Client: How does a small helical protein grip a stretch of β-sheet where greasy side chains lie among lysines and arginines? Covering nonpolar surface is favorable, but taking water away from a charge has a cost. My target is large ribosomal subunit protein uL14, and my binder is a 69-residue minibinder.

Target sequence: MSKRGRTGQQGTKFAMTLALPVGAVVQCADNSGAKTMFVISCRGRKGRLNRLPAASVSDLTVVTIKKGKPALRKKVMCGVIIRQKRLWRRKDGVVIGFEDNAGVVINDKGEMKGSAITGPVAKECAELWPKIASVAPAVF

Starting binder: SASYELVRVILENIEDGGRDYDALIRVLREFREDYDEEFERLVDEVMRYADSDREEVIRRLREYLEELQ

Predicted structure:
């Protein structure tokens, strides 16, 4: 996908390419019992089969639980990134980033394991993941 | 089994380009004590070769997966 033209913010020429690489630790923002998670595979947007070098908001990931309930640590699960610190540019030209890196745990059908999300969900994530959007306390 | 899925995902990502190798080995080590003794032996063997022989690491991960199939 080509980069859309934007003026006045020259830092974007250096590509903000590695939001969350493999091995990154993200906060779990849901109430599934996971607290922090390792990203161990980056699958990109919903429905994609290709692996990516890094994940960003709205991306499907494969995760394992770094901190959380012992039973969850034994499982490899899917996650969706809902917030990222690394800045990105939206189509309207706004550059945005969140205060942390966070995700939620989902199943193969896009349904959350938890029933609640703490903190905001990026708009890009809410647009692609209806089940996450329905639980989000705020979308930015 | 849960250890199977972890090892399978790790191996697939190591084979896809190798730039994530060190990070994936760290994740594998983090889970050393979370499964069974056979997994612990795998992790110990992997750690022995992790810095010196990436191909041996890959071979051992594959063998582990084949034994669990």
């Amino acid at each position: 996908m080509s980069k859309r033209g934007r003026t006045g913010q020259q830092g974007t020429k250096f590509a903000m390419t590695l939001a969350l690489p493999v091995g990154a630790v993200v906060q779990c923002a849901d109430n599934s019992g996971a607290k922090t998670m390792f990203v161990i595979s980056c699958r990109g947007r919903k429905g994609r089969l290709n692996r990516l070098p890094a994940a960003s908001v709205s991306d499907l990931t494969v995760v394992t639980i770094k901190k959380g309930k012992p039973a969850l640590r034994k499982k490899v699960m899917c996650g969706v990134i809902i917030r990222q610190k690394r800045l990105w540019r939206r189509k309207d030209g706004v550059v945005i980033g969140f205060e942390d890196n966070a995700g939620v745990v989902i199943n193969d059908k896009g349904e959350m394991k938890g029933s609640a999300i703490t903190g905001p969900v990026a708009k890009e994530c809410a647009e692609l993941w209806p089940k996450i959007a329905s639980v989000a306390p705020a979308v930015f | 089994s849960a250890s199977y899925e972890l090892v399978r995902v790790i191996l697939e990502n190591i084979e896809d380009g190798g730039r994530d190798y060190d990070a994936l080995i760290r994740v594998l080590r983090e889970f050393r004590e979370d499964y069974d003794e056979e997994f612990e032996r795998l992790v110990d063997e992997v750690m022995r070769y992790a810095d010196s022989d990436r191909e041996e690491v890959i071979r051992r991960l594959r063998e582990y997966l084949e034994e669990l199939q």

Consultant: In the starting model, the binder's first two helices lie against target Val22, Phe38, Ile40 and Val76, with charged residues around them. Structures and outcomes here are all computed, each effect being judged by a structure predictor's score for the interface, with nothing measured in a lab. The best design so far is the baseline, and each new design is built on it and compared with it.

Client: Binder Glu30, in helix 2, rests against target Phe38. What does E30Y do?

Consultant: It is predicted to impair binding. The binder no longer has a reliable placement, so the tyrosine's contacts cannot be read. A ring beside Phe38 apparently does not make up for losing the glutamate.

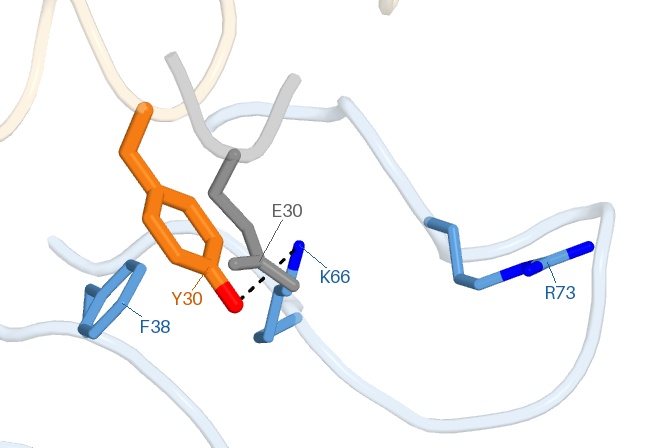
E30Y near target Phe38, Lys66 and Arg73, with the old side chain in gray, the new one in orange and target residues in blue. Dashes in these pictures mark polar contacts in a single prediction; the description keeps to bonds found in a majority of the models.

Client: What about V9Q/N13L in helix 1? Binder Val9 sits on target Ile40, while Asn13 only grazes target Ile40, Ser41 and Arg51.

Consultant: That design is far inferior by the score, and its position on the target is uncertain. A polar amide may suit Ile40 poorly, but the two mutations cannot be judged separately.

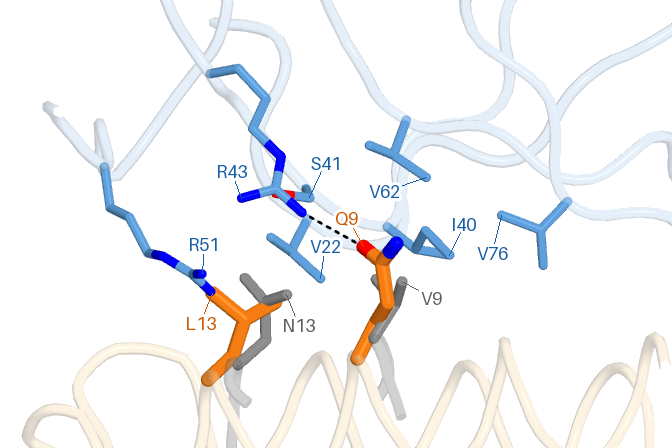
V9Q/N13L with nearby target residues, including Ile40, Ser41 and Arg51.

Client: Binder Ala23 makes faint contact with target Val22 and Gly23. How does A23G fare?

Consultant: It is expected to be a weaker binder, and no dependable complex emerges. So faint a contact explains little, though glycine's flexibility may destabilize helix 2.

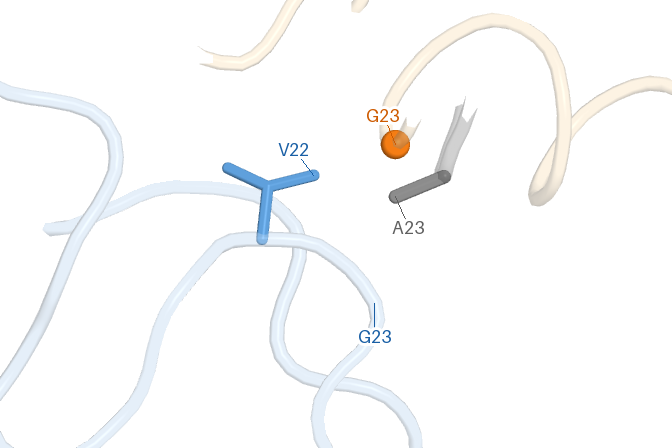
A23G beside target Val22 and Gly23.

Client: And N13Y, where the binder's asparagine skims target Ile40, Ser41 and Arg51?

Consultant: The modelled interface deteriorates. The docking is too uncertain to show where the ring goes, so a poor fit for its bulk is only a guess.

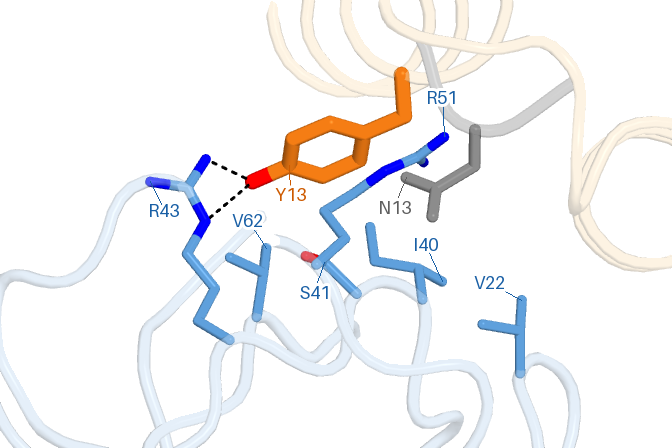
N13Y with target residues including Ile40, Ser41, Arg43 and Arg51.

Client: V9L/F31R changes binder Val9, on target Ile40, and binder Phe31, which lies against target Phe38, Thr64 and Arg73. What happens?

Consultant: The pair is inferior by the score, with no trustworthy placement. Arginine brings positive charge to an already basic surface and removes an aromatic ring, though the larger leucine may also contribute.

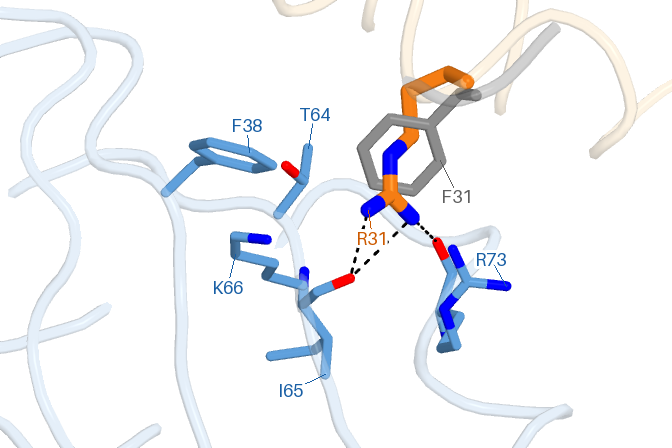
The F31R mutation among target Phe38, Thr64, Ile65, Lys66 and Arg73.

Client: Binder Asp34, in the loop after helix 2, forms a salt bridge with target Arg73. What is the effect of D34N?

Consultant: It is predicted to impair binding severely, and the model cannot settle on a bound arrangement. Asparagine is about the size of aspartate but neutral, which suggests that the negative charge matters here.

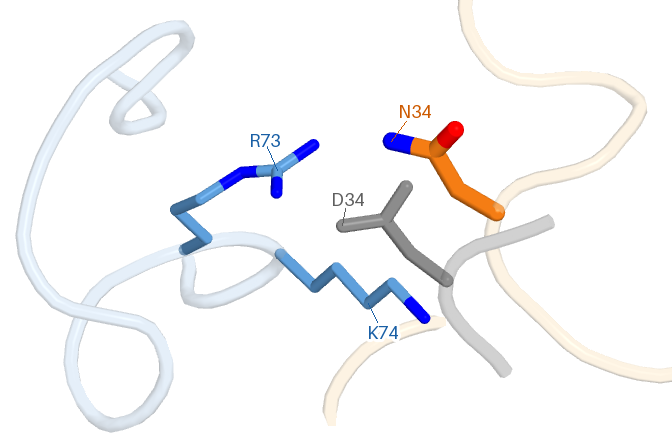
D34N near target Arg73 and Lys74.

Client: Near the binder's N-terminus, Ala2 leans on target Lys74. How about A2D?

Consultant: The modelled interface improves, and A2D enters the baseline. Asp2 itself only brushes target Lys75. Elsewhere, target Lys66 gains a backbone hydrogen bond from binder Glu30, packing from Phe31 and a salt bridge from Asp34. Extra negative charge near the lysines may help the whole binder seat differently.

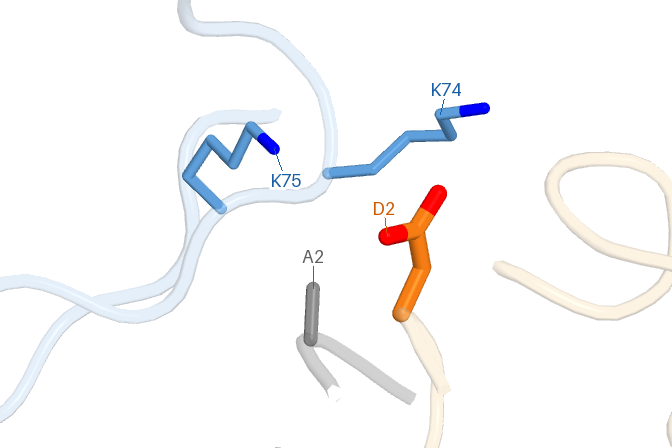
A2D beside target Lys74 and Lys75.

Client: On that baseline, binder Asn13 just reaches target Ile40 and Ser41, and Asp16 has no consistent partner. What does N13L/D16L give?

Consultant: A much weaker binder is expected. Leu13 lies against target Ser41, and Leu16 finds nothing to hold. Greasy side chains may be poorly rewarded at this polar edge, and the pair also removes a negative charge.

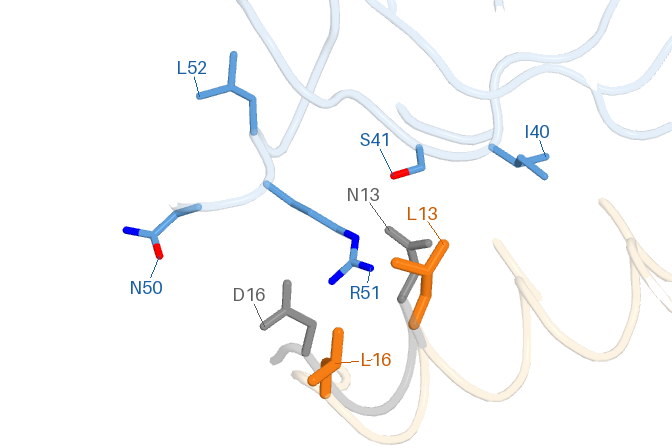
N13L/D16L with target Ile40, Ser41, Asn50, Arg51 and Leu52.

Client: Binder Glu30 now touches target Phe38 and makes its backbone hydrogen bond to Lys66. What about E30M?

Consultant: By the score it is far inferior, and the binder cannot be placed with confidence. Methionine offers a similarly long side chain without the carboxylate, so attraction to the nearby lysine is plausibly what goes missing.

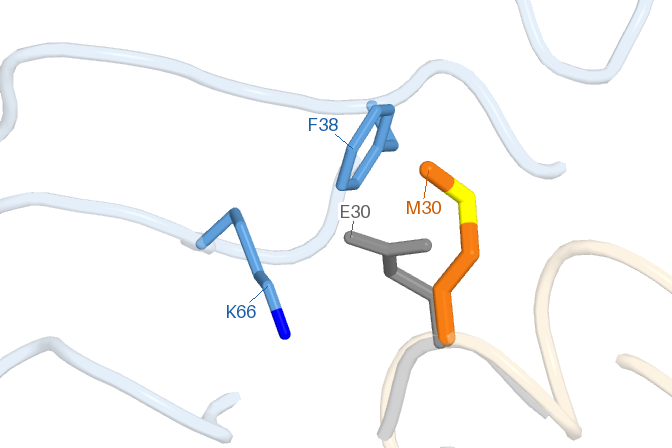
E30M next to target Phe38 and Lys66.

Client: The ring of binder Phe31 contacts target Phe38, Thr64, Ile65, Lys66 and Lys74. How does F31S do?

Consultant: This mutation is predicted to impair binding. Ser31 keeps no regular contact, binder Glu30 and Asp34 lose their bonds to target Lys66, and Asp34 stops packing against target Lys74. The ring probably both covers this patch and positions its acidic neighbors.

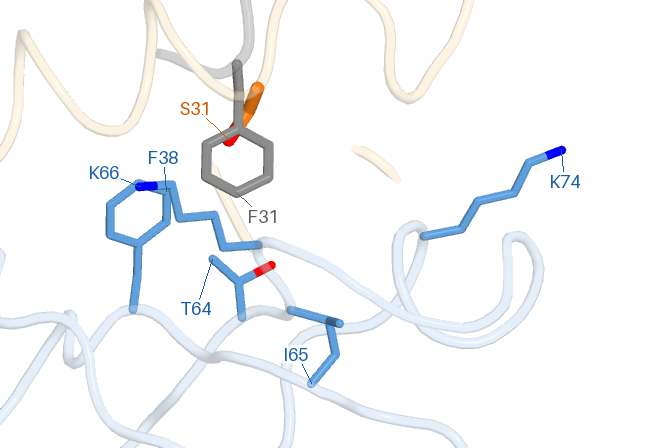
F31S among target Phe38, Thr64, Ile65, Lys66 and Lys74.

Client: Binder Ala23 and Leu24 both rest on target Val22. What comes of A23E/L24Y?

Consultant: The design is inferior by the score. Tyr24 stays on Val22 and hydrogen-bonds to the backbone of target Ile40, while Glu23 hardly reaches Val22. Binder Leu6 shifts from target Thr64 to Ile40, and Glu30 gains a salt bridge with target Lys66, but binder Asp20 leaves Val22 and Phe31 leaves target Ile65. The new polar bonds seem not to repay the disturbed packing.

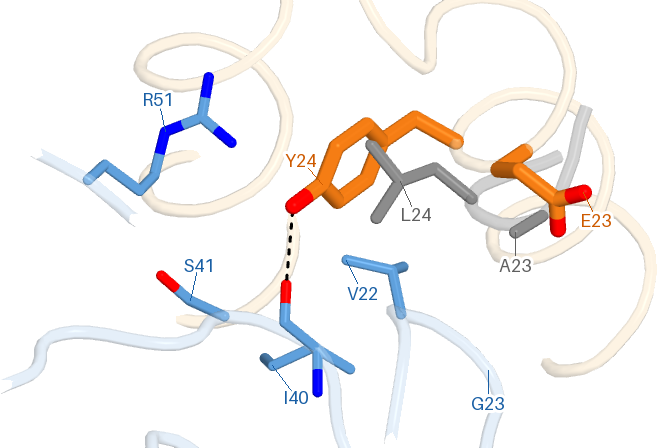
A23E/L24Y with target residues including Val22, Gly23 and Ile40.

Client: What about E30P, again at the binder glutamate that meets target Phe38 and Lys66?

Consultant: The modelled interface deteriorates sharply. Pro30 keeps both the packing and the backbone hydrogen bond, but binder Asp20 moves from target Val22 to Pro53, Ala23 loses Val22, and Leu6 trades target Thr64 for Ile40. Proline may distort helix 2, and like tyrosine and methionine it lacks the charge.

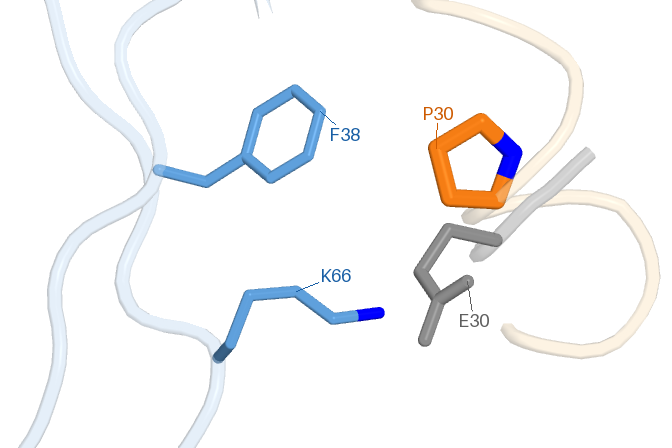
E30P beside target Phe38 and Lys66.

Client: And V9S, at the binder valine that covers target Ile40?

Consultant: It is expected to be a weaker binder. Ser9 only skims target Ile40 and Val62. Binder Leu6 loses target Thr64, Phe31 loses target Ile65, and Glu30 loses its backbone bond to target Lys66. Serine is probably too small and polar for this spot.

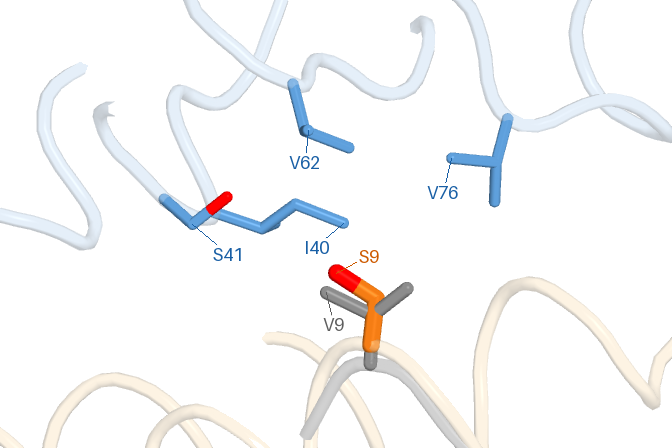
V9S with target Ile40, Ser41, Val62 and Val76.

Client: How does V9F compare, replacing the same valine on target Ile40?

Consultant: It is far inferior to the baseline by the score. Phe9 reaches target Ile40, Val62 and Val76, yet binder Leu6 comes off target Thr64, and target Lys66 loses the Glu30 backbone bond and the Phe31 packing. The ring may prop the surfaces apart, gaining local contact at the expense of the overall fit.

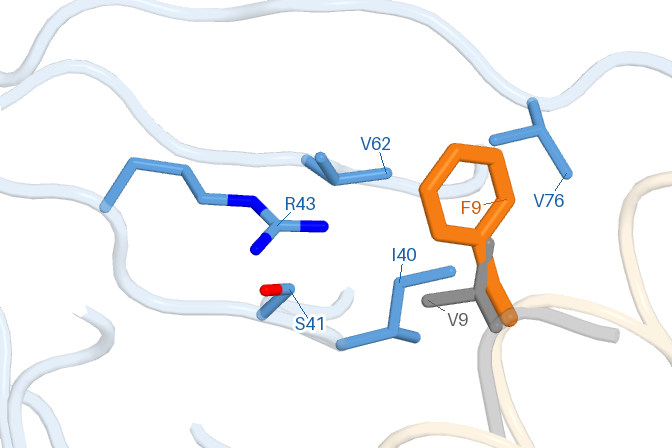
V9F among target Ile40, Ser41, Arg43, Val62 and Val76.

Client: Consider E30D/D34L. Binder Glu30 meets target Phe38 and Lys66, while Asp34 has a salt bridge to Lys66, plus packing and a backbone hydrogen bond with target Lys74.

Consultant: Together they are predicted to impair binding greatly. Asp30 stays on Phe38 and pairs with Lys66, while Leu34 lies against target Arg73 and Lys74. Binder Asp2 picks up Lys74, but Leu6 and Phe31 lose target Thor64 and Ile65, respectively. Losing the charge at position 34 is a likely cause, in line with D34N, though shortening residue 30 may also cost something.

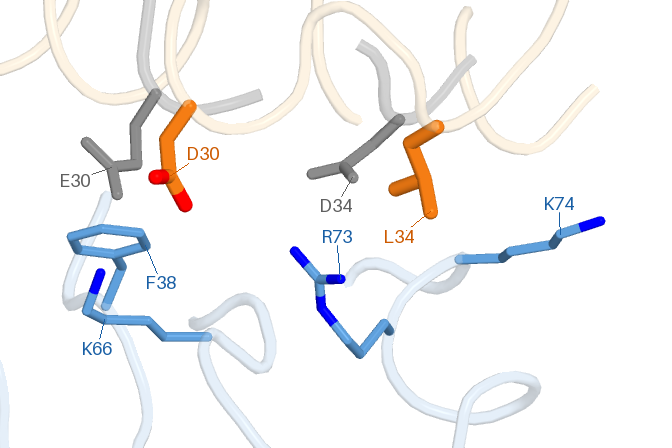
E30D/D34L with target Phe38, Lys66, Arg73 and Lys74.

Client: What does N13E/D16K do? Binder Asn13 still grazes target Ile40 and Ser41, and Asp16 has no lasting contact.

Consultant: This design is superior by the score, so both mutations join A2D in the baseline. Glu13 sits against target Ser41 and hydrogen-bonds to it, while Lys16 has no regular partner. A carboxylate suits a serine hydroxyl, which points to Glu13, but neither mutation appears alone, so the credit stays with the pair.

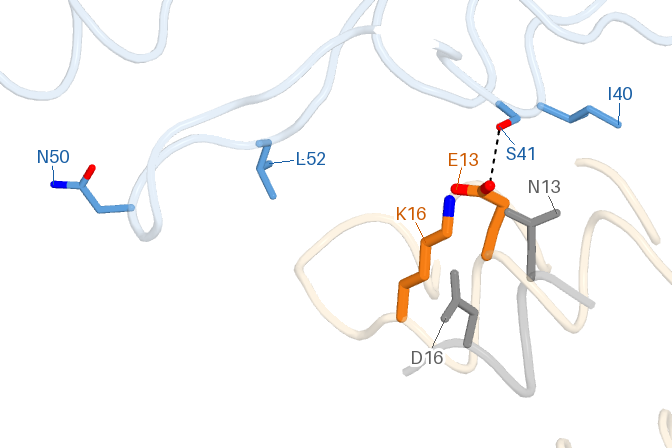
N13E/D16K near target Ile40, Ser41, Asn50 and Leu52.

Client: Binder Leu6, in helix 1, touches target Thr64. What about L6F?

Consultant: It is predicted to improve binding and is carried into the baseline. Phe6 spans target Thr64 and Val76, and binder Glu13 gains a salt bridge with target Arg43, although binder Val27 loses target Ile40. There seems to be room here for a flat ring to cover more of the sheet.

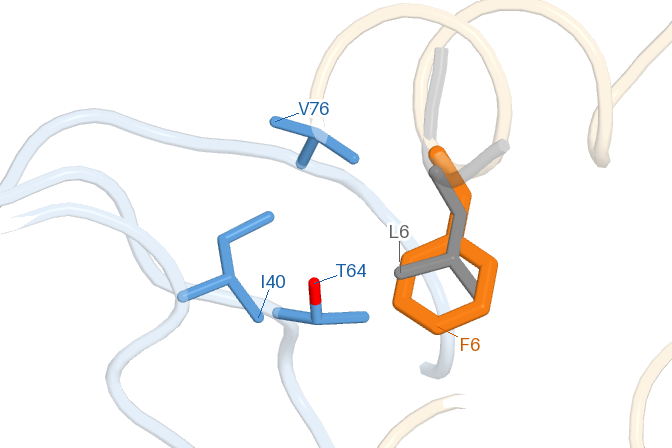
L6F with target Ile40, Thr64 and Val76.

Client: And D20T/R48K? Binder Asp20 rests on target Val22, and Arg48, in the binder's third helix, has no persistent contact with the target.

Consultant: The score is essentially unchanged, and the baseline stays as it is. Thr20 keeps the Val22 contact, Lys48 remains unengaged, and binder Glu13 loses its salt bridge to target Arg43. Packing against valine presumably needs no charge at position 20.

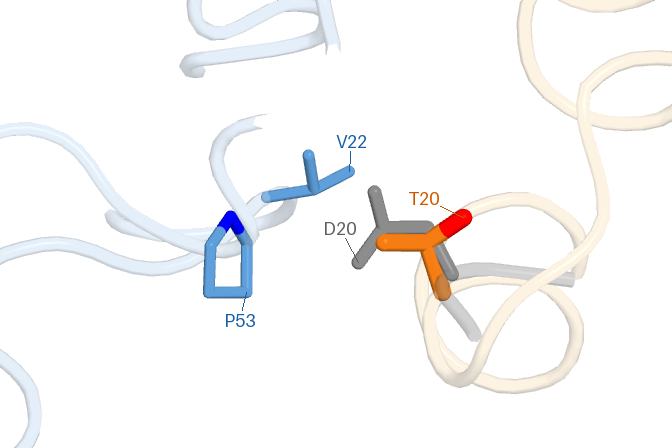
The D20T mutation beside target Val22 and Pro53.

Client: Which design comes out best overall?

Consultant: The one carrying A2D/L6F/N13E/D16K, which is far superior to the start by the score and has a confidently predicted interface.

Its sequence: SDSYEFVRVILEEIEKGGRDYDALIRVLREFREDYDEEFERLVDEVMRYADSDREEVIRRLREYLEELQ

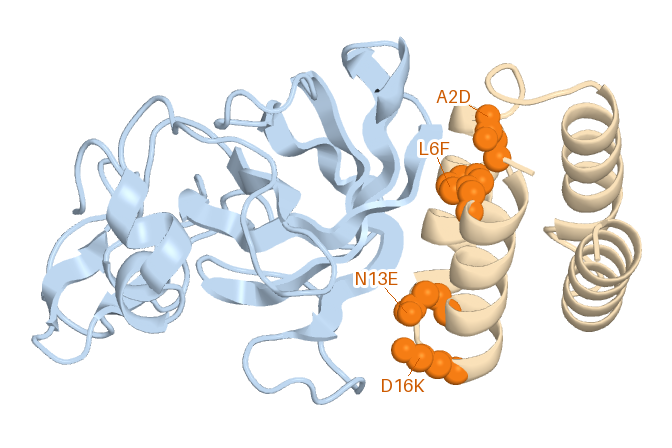
The whole final complex, with the target in pale blue, the binder in pale orange and the side chains changed by A2D/L6F/N13E/D16K as orange spheres.

Client: So what does this target want from a binder?

Consultant: The predictions favor a closely fitted nonpolar center bordered by acids. In the center, they favor rings at binder position 6, over target Thr64 and Val76, and position 31, against target Phe38 and Thr64 through Lys66. Target Ile40 takes the compact binder Val9, supported by Ile10, while binder Asp20, Ala23 and Leu24 gather around target Val22.

At the border, binder Glu30 and Asp34 pair with target Lys66, and Glu13 engages target Ser41 and Arg43. In the final model, target Lys74 has a salt bridge with binder Asp2 and a hydrogen bond from binder Tyr35 to its backbone. Binder Lys16 is of uncertain value, since it sits close to the like charge of target Arg43.

The predictions argue against removing the acids at binder positions 30 and 34, giving up the ring at 31, putting leucine or tyrosine at 13, or placing glycine or proline in helix 2. They also favor adding bulk only where there is room: phenylalanine suits position 6, but one helical turn away, at position 9, valine is preferred.